Side-chain changes at a nanobody interface with a bacterial adhesion domain

The starting design is a 126-residue nanobody (VHH) that lays its CDR3 loop along a strand of the target, a calcium-dependent cell adhesion molecule N-terminal domain-containing protein from Gammaproteobacteria. All structures here are models, and every gain, loss or unchanged result is a computed estimate, not a measurement.

Target sequence: MNLLPLVCQNKKTFLLMALLAVTKIASAEKEGCWADFFEQAQYTGKHIRITGPATLENLDQVNGENWNRRIHSIKVGSQAKVTVFQNPRFETPLTKMANNTYFMHSWGITEQDIKEDAELIFNENAAIHTLGDFGFNNKIRSLKVDCI

Starting nanobody: QVQLQESGGGLVQAGGSLRLSCAASGNTFSISTMGWYRQAPGKERELVASIIGDDNTYYADSVKGRFTISRDNAKNTVYLQMNSLKPEDTAVYYCAAGVRRRGVVSLRRREFFNYWGQGTQVTVSS

Here is the predicted structure of the unmutated complex.
């Protein structure tokens, strides 16, 4: 067939395109492991992107800024699972630091925050226009982004 | 509607063991988290253990190492194996189940537990 020379002549191009396609697929899977965290509801205002795998035991320094208790909305990529926590994850557990009043005051951590040490887990593709729907507006002090 | 039915409570000597079961029935497809709460007289209801899937678990510090939560997804049943029981474990034990809300779930947040059983009494004598 006259199109057979086209297929044969494009074997190098087909192999190159197939290699590029495989590379793109691998890159897309890696690129899907992210989460965006927004300072305002409705995915507005200043935001940060965290590419997984990542564990942020506190949000003191995210791109040179303090992001503790600043997150109002979240988007999760297609290859990520996100866990957010109300309290930071210090090496010393908060229950053992509760009598350090200077430390607790500087973080704005109350006895109720220690009792309510809980988490939210967001599946891939989650889009939460307000954390207020889950009682988590301005509560996030630590997080994980896991790749799936 | 989801209904939860506990079984396996009772009276046991300190150091003994009990196994609680909770069967979910009705529209169970949407259930993601299952767990056990307990309430002792004069105390607030507290989370004892919870599970998502078959291996993502949480345990209260007071029961870690002694209690084991497990789940049979084919039977829509969650179990609590309670070993080395202490008088302090005396409480009404409640099965609870939660649904995923817009891709969000929690092991520990009470507002994510939407369905509750009627409770089963566990009494541990000294």
């Amino acid at each position: 067939m006259n199109l057979l020379p086209l297929v044969c002549q494009n074997k190098k191009t087909f192999l190159l395109m197939a290699l590029l396609a495989v590379t793109k697929i691998a890159s897309a899977e890696k690129e899907g492991c992210w989460a965006d965290f927004f300072e305002q509801a409705q995915y507005t205002g200043k935001h940060i992107r965290i590419t997984g795998p990542a564990t942020l035991e506190n949000l003191d320094q995210v791109n040179g800024e303090n992001w503790n208790r600043r997150i109002h909305s979240i988007k999760v990529g297609s290859q990520a699972k996100v866990t957010v926590f109300q309290n930071p994850r210090f090496e010393t557990p908060l229950t053992k630091m509760a009598n350090n009043t200077y430390f607790m005051h500087s973080w704005g951590i109350t006895e109720q925050d220690i009792k309510e040490d809980a988490e939210l887990i967001f599946n891939e593709n989650a889009a939460i226009h307000t954390l207020g729907d889950f009682g988590f507006n301005n509560k996030i002090r630590s997080l994980k982004v896991d790749c799936i | 509607q989801v209904q939860l039915q506990e079984s396996g409570g009772g009276l046991v000597q300190a150091g003994g063991s009990l196994r609680l079961s909770c069967a979910a029935s009705g529209n169970t497809f949407s259930i993601s988290t299952m767990g056990w709460y307990r309430q002792a007289p004069g105390k607030e209801r507290e989370l004892v253990a919870s599970i998502i899937g078959d291996d993502n678990t949480y345990y209260a510090d007071s029961v870690k190492g002694r209690f084991t939560i497990s789940r049979d997804n084919a039977k829509n049943t969650v179990y609590l194996q309670m070993n080395s029981l202490k008088p302090e474990d005396t409480a009404v034990y409640y099965c609870a189940a939660g649904v995923r809300r817009r891709g969000v779930v929690s092991l520990r947040r009470r507002e994510f537990f939407n369905y509750w059983g009627q409770g089963t009494q566990v009494t541990v004598s000294s």

Residues are numbered sequentially along each chain, without an antibody numbering scheme. The binder's Gly103 and Val105 form backbone hydrogen bonds with the target's Asn123 and Ile121, while binder residues Ser106, Leu107 and Arg108 bond to the target's Glu119. The binder's Val104 and Phe112 rest on a hydrophobic patch around target Leu120 and Phe134, and its Arg102 makes a salt bridge with target Asp133.

Each round tests one binder substitution against the parent sequence, meaning the best design so far. A substitution is carried forward only if it improves on that parent.

Round 1 changes Phe112 to Pro in CDR3, and the variant scores far below the parent sequence. The phenylalanine covers the target's Leu120 and Phe134, whereas the proline variant has no reliable docked position. Proline both removes the aromatic surface and constrains the backbone, and either could be responsible.

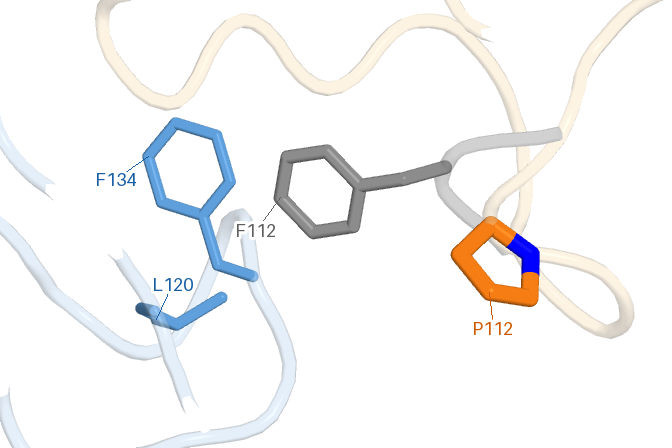
Phe112 to Pro, overlaid on the parent's pose near target Leu120 and Phe134, with the old side chain gray, the new one orange and target residues blue. Throughout, dashed lines are the polar contacts of just the one model drawn; a bond that most other predictions lack is treated as absent in the text.

In round 2, Leu107 to His in CDR3 ranks far worse. Leucine lies against the target's Glu119 and hydrogen-bonds to it through the backbone. With histidine the complex cannot be modelled with confidence, so no particular lost contact can be blamed, though a rigid, polar ring may suit this spot poorly.

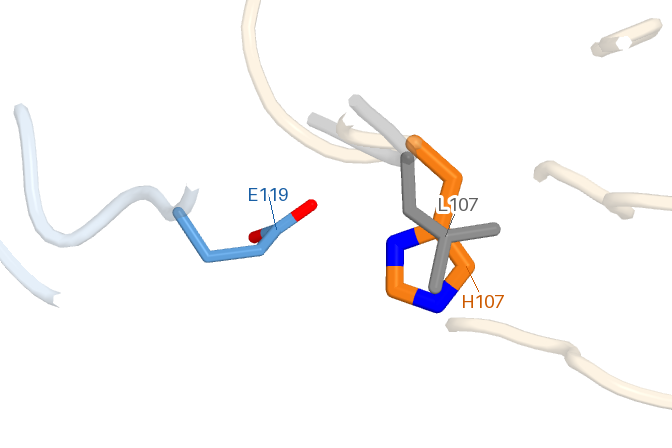
Leu107 to His, overlaid on the parent's pose beside target Glu119.

Round 3 takes Val104 to Trp, also in CDR3, and predicted affinity falls steeply. Valine nestles among the target's Leu120, Phe122, Ile128 and Phe134, while tryptophan leaves the binding pose uncertain. Both are hydrophobic, so the likely problem is an indole ring too large for the space.

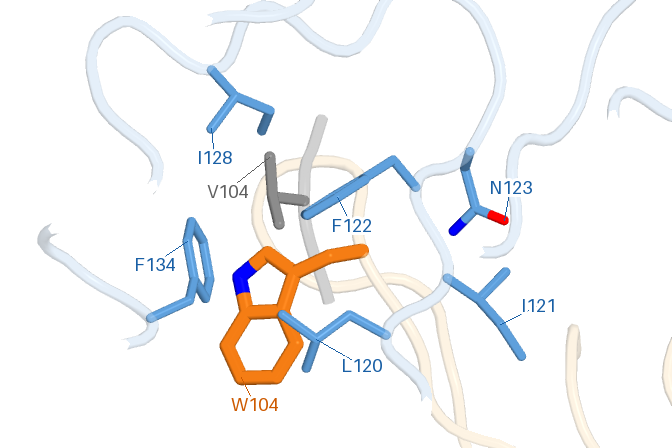
Val104 to Trp among target Leu120, Phe122, Ile128 and Phe134.

Arg101 to His, the CDR3 substitution of round 4, is predicted to be harmless but brings no gain. Histidine keeps arginine's contact with the target's Phe134 and gives up its hydrogen bond to the backbone of Asp133. The binder's Val104 also loses touch with target Ile128. Neither loss appears to cost much, and the starting design remains the parent.

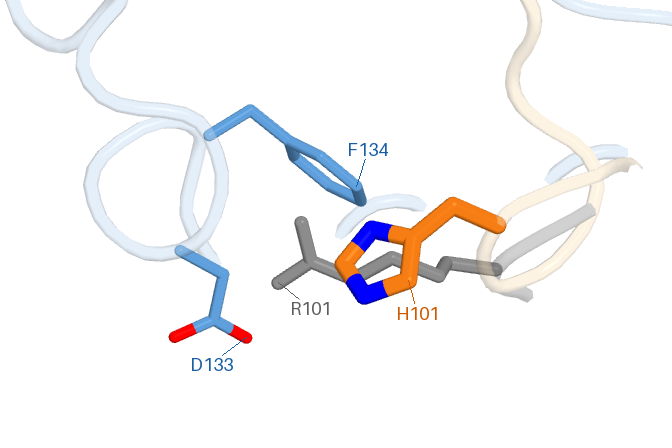
Arg101 to His next to target Asp133 and Phe134.

Round 5 changes Ile52 to Leu in CDR2, and the variant is predicted to bind more tightly. Isoleucine only grazes the target's Ile121, while leucine settles against it. The two are isomers, but leucine branches one carbon farther from the backbone, which probably puts its methyl groups within better reach. Leu52 is carried forward.

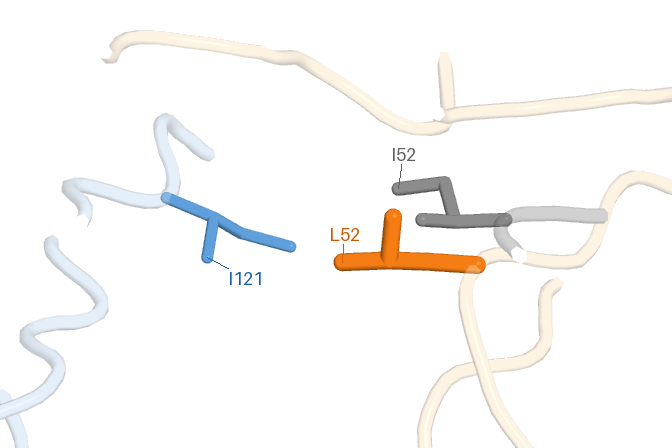
Ile52 to Leu beside target Ile121.

With Arg108 to Lys in CDR3, round 6 scores above the parent sequence. In the current parent, arginine forms a salt bridge with the target's Asp117, bonds to that residue's backbone and to Glu119, and lies against both. Lysine preserves all of this, although it comes near the like charge of target Arg89. The binder's Arg109 also picks up contact with target Phe136. A positive charge suits these acidic neighbours, but the contacts do not clearly explain the preference for lysine. Lys108 joins the parent.

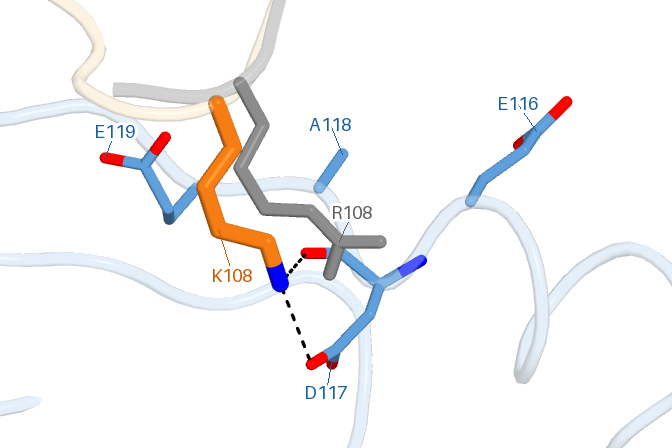
Arg108 to Lys near target Asp117 and Glu119.

In round 7, Arg109 to Tyr in CDR3 is predicted to be very harmful. Like arginine, tyrosine contacts the target's Ala118, Leu120 and Phe136 and bonds to the backbone of Phe134, and it adds a bond to the backbone of Gly135. Elsewhere, the binder's Leu52 leaves target Ile121, and its Arg100 loses the hydrogen bond and packing it has with target Asn123 in the parent. Accommodating the ring may shift the binder enough to outweigh the local gain.

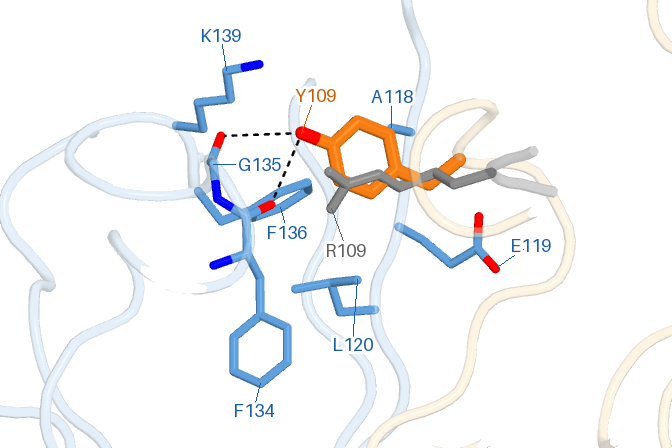
Arg109 to Tyr with target Ala118, Leu120, Phe134, Gly135 and Phe136.

Round 8 changes Phe29 to Ser in CDR1, and predicted affinity rises. Neither residue makes lasting contact with the target, and the only interface change is that the binder's Arg109 lets go of target Phe136. The contacts do not explain the gain, which might come from an effect on the nanobody's own loops. Ser29 is kept.

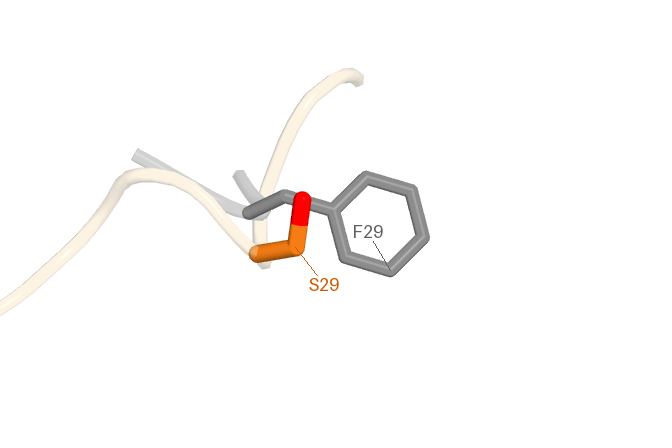
Phe29 to Ser, with no target residue close enough to be drawn.

Val105 to Tyr, tested in CDR3 in round 9, ranks far worse than the parent. The backbone bond to the target's Ile121 survives, and tyrosine adds packing and a hydrogen bond with Asn123. However, the binder's Arg100 stops resting on that asparagine, and its Arg102 no longer packs against target Asp133. The new contacts seem to come at the expense of established ones.

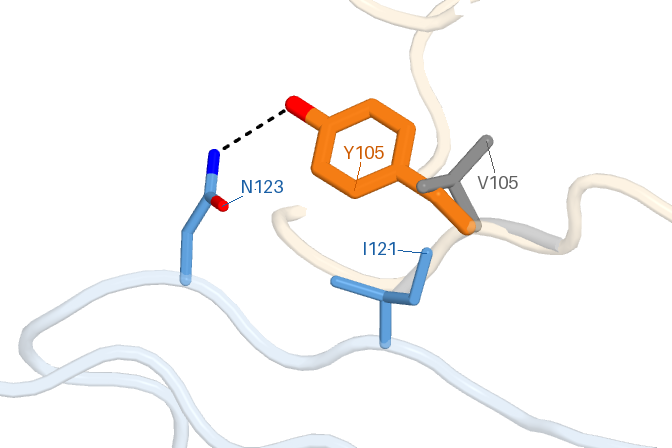
Val105 to Tyr beside target Ile121 and Asn123.

Round 10 tries Val105 to Leu, and this variant is also predicted to bind much more weakly. The backbone bond to the target's Ile121 again holds, but the binder's Leu52 loses its contact with that residue. Both replacements are larger than valine and lack its beta branching, which favors an extended backbone. Size, shape or both may therefore matter here.

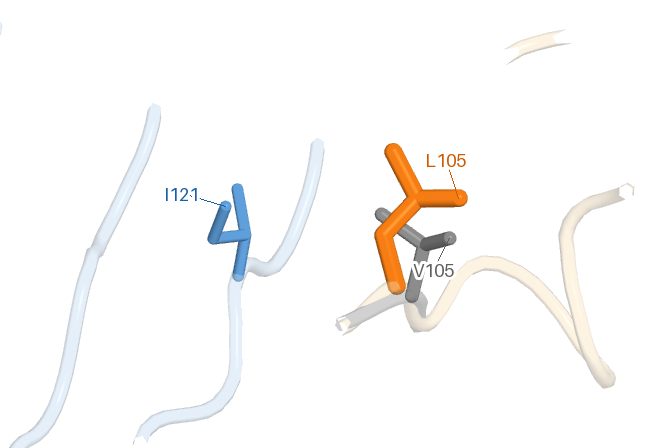
Val105 to Leu beside target Ile121.

In round 11, Leu52 to Tyr in CDR2 scores far below the parent sequence. Tyrosine still lies on the target's Ile121 and adds a hydrogen bond to Asn123, while the binder's Asn56 gains one to target Lys81. Yet Asn123 loses its backbone bond with binder Gly103 and its packing with binder Arg100, and binder Arg102 comes off target Phe134. The longer side chain appears to disturb the seating of CDR3.

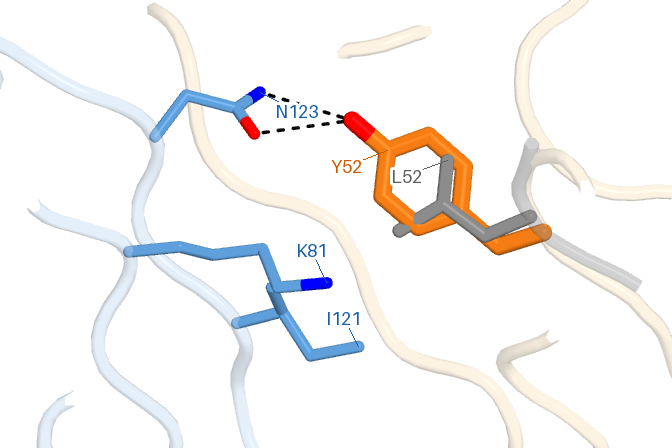
Leu52 to Tyr with target Lys81, Ile121 and Asn123.

Round 12 reverses a CDR3 charge with Arg102 to Asp, and predicted affinity falls sharply. Arginine pairs with the target's Asp133 and lies along it and Phe134, while aspartate merely brushes Ile128 and Phe134. The binder's Arg109 also trades target Leu120 for Ala118. A short acidic side chain cannot replace the salt bridge and is probably repelled by Asp133.

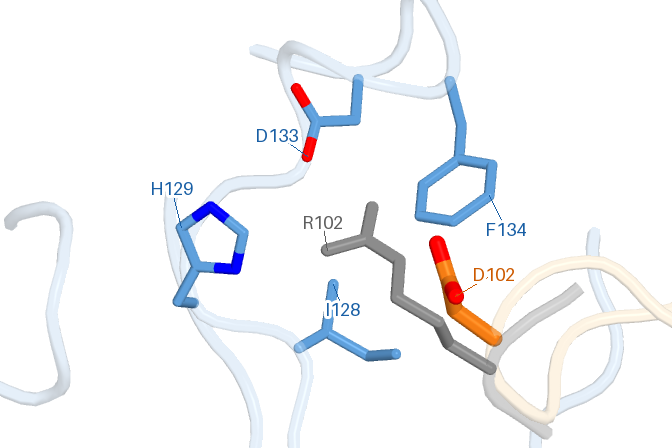
Arg102 to Asp near target Ile128, Asp133 and Phe134.

Arg101 to Tyr ranks worse in round 13. In the current parent, this CDR3 arginine simply rests on the target's Phe134, and tyrosine does the same, so the contacts leave the decline unexplained. Since histidine was tolerated in an earlier parent, neither a ring nor the loss of arginine is an obvious cause.

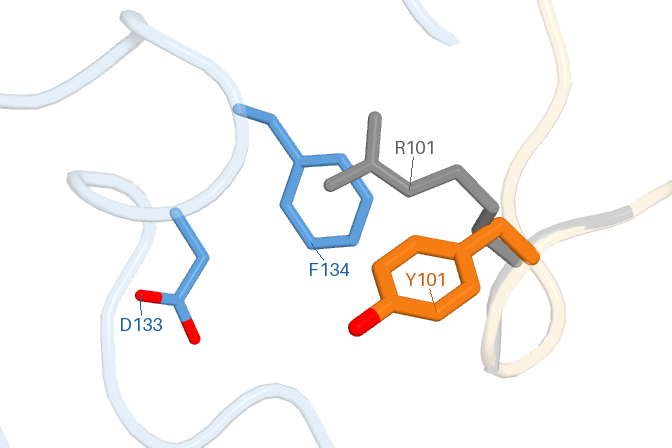
Arg101 to Tyr next to target Asp133 and Phe134.

Round 14 shortens Leu107 to Val in CDR3, which is predicted to be harmful. Valine retains the backbone bond to the target's Glu119 but lacks the contact with Ile121 that leucine makes in this parent. The binder's Lys108 also loses its own backbone bond to Glu119. Together with the histidine result, this suggests that the position needs both aliphatic character and leucine's reach.

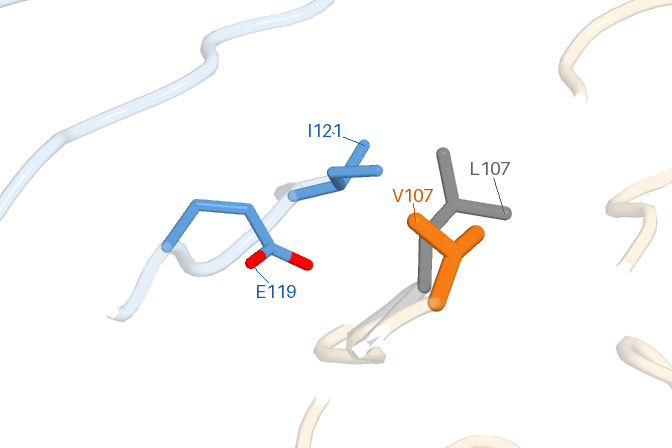
Leu107 to Val with target Glu119 and Ile121.

In round 15, Leu52 to Ile restores the original CDR2 residue and scores far below the parent. Contact with the target's Ile121 dwindles to a graze, and the binder's Arg100 no longer packs on target Asn123. New contacts from binder Arg109 to target Ala118 and Phe136 do not make up for this. The preference for leucine thus holds with Lys108 and Ser29 present.

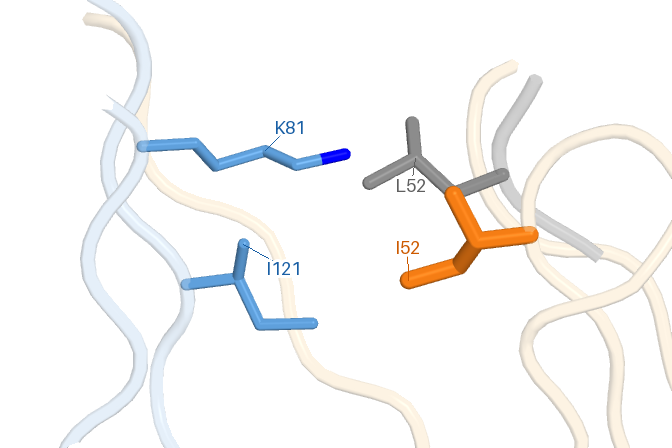
Leu52 to Ile near target Lys81 and Ile121.

Round 16 changes Leu107 to Pro in CDR3, and the design ranks far worse. Leucine offers a backbone bond to the target's Glu119 and a side chain against Ile121, whereas the proline variant finds no dependable pose. Proline has no amide hydrogen to donate and little reach, so it plausibly undermines both roles.

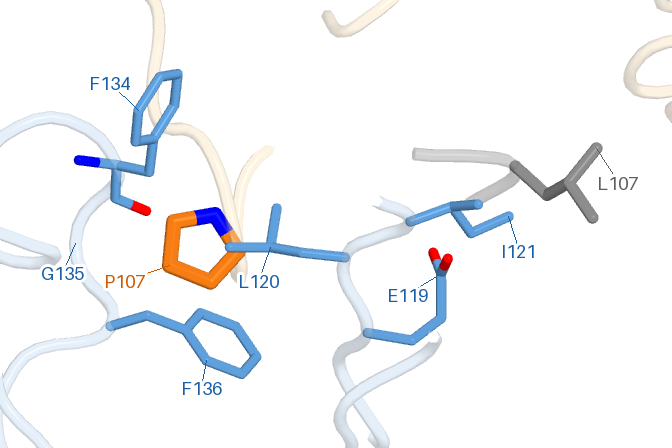
Leu107 to Pro, overlaid on the parent's pose near target Glu119, Leu120 and Ile121.

With Gly103 to Tyr in CDR3, round 17 is predicted to bind far more weakly. Tyrosine keeps glycine's backbone bond to the target's Asn123 and reaches Asn125 and Ala126. Meanwhile the binder's Leu52, Arg101 and Arg102 lose their packing on target Ile121, Phe134 and Asp133, respectively. Glycine may allow a close fit or backbone bend that tyrosine cannot match.

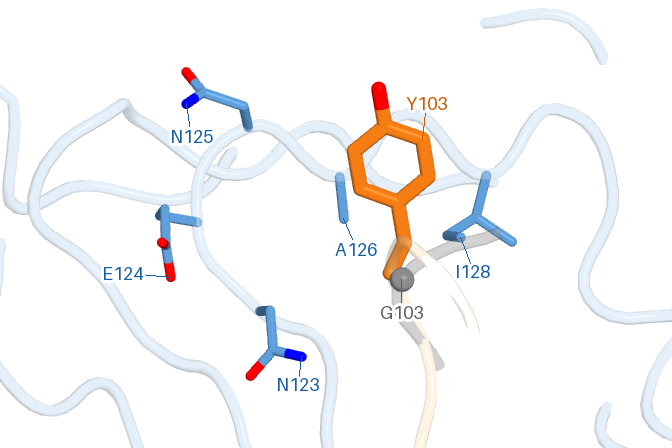
Gly103 to Tyr with target Asn123, Asn125 and Ala126.

Round 18 changes Asn56 to His in CDR2, and predicted affinity falls. Asparagine only skims the target's Lys81 and Ile121, and histidine keeps just the faint contact with Ile121. The binder's Arg109 also comes away from target Leu120. Such marginal changes at position 56 offer no firm explanation, and the cost may be indirect.

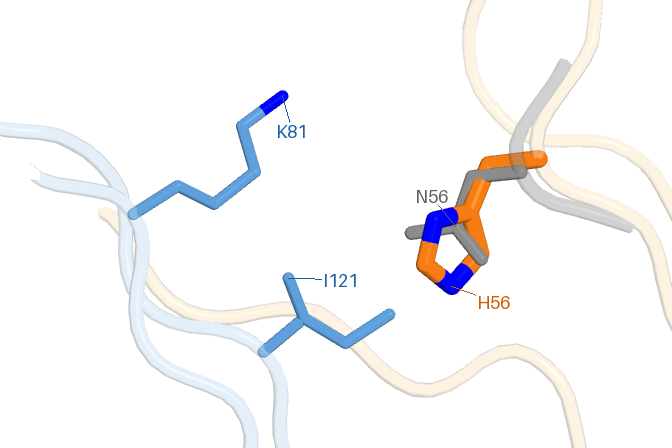
Asn56 to His near target Lys81 and Ile121.

The best design overall is the parent established in round 8, carrying Ile52 to Leu, Arg108 to Lys and Phe29 to Ser. It ranks far better than the start, and its interface is modelled with confidence.

Final nanobody: QVQLQESGGGLVQAGGSLRLSCAASGNTSSISTMGWYRQAPGKERELVASILGDDNTYYADSVKGRFTISRDNAKNTVYLQMNSLKPEDTAVYYCAAGVRRRGVVSLKRREFFNYWGQGTQVTVSS

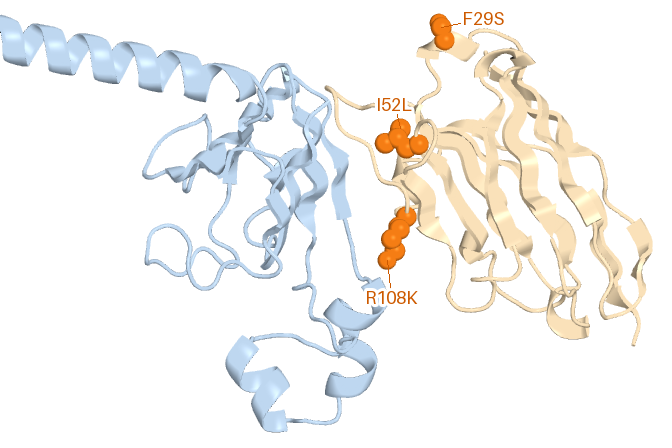
The final complex, with the target pale blue, the binder pale orange and the substituted side chains Ser29, Leu52 and Lys108 as orange spheres.

For this target, the predictions favor a CDR3 that runs along the stretch from Asp117 to Asn123, held by hydrogen bonds from binder positions 103 and 105 to 108, with Arg100 against target Asn123. On the hydrophobic patch around target Leu120 and Phe134, they favor a compact Val104 and an aromatic Phe112, supported by Arg109 and Arg101, the latter tolerating histidine. Target Ile121 is best served by leucines at binder positions 52 and 107. Positive side chains suit the flanking acids, with binder Arg102 at target Asp133 and Lys108 at Asp117. Serine is preferred to phenylalanine at binder position 29, and asparagine to histidine at 56, for reasons that remain unclear.

The predictions disfavor proline at binder positions 107 and 112, histidine or valine at 107, a negative charge at 102, and the larger replacements tried for Gly103, Val104 and Val105. Tyrosine ranks worse wherever it is tried, and at 52, 103, 105 and 109 it adds contacts while others disappear. The models favor side chains that fit the existing space and leave the rest of the interface in place.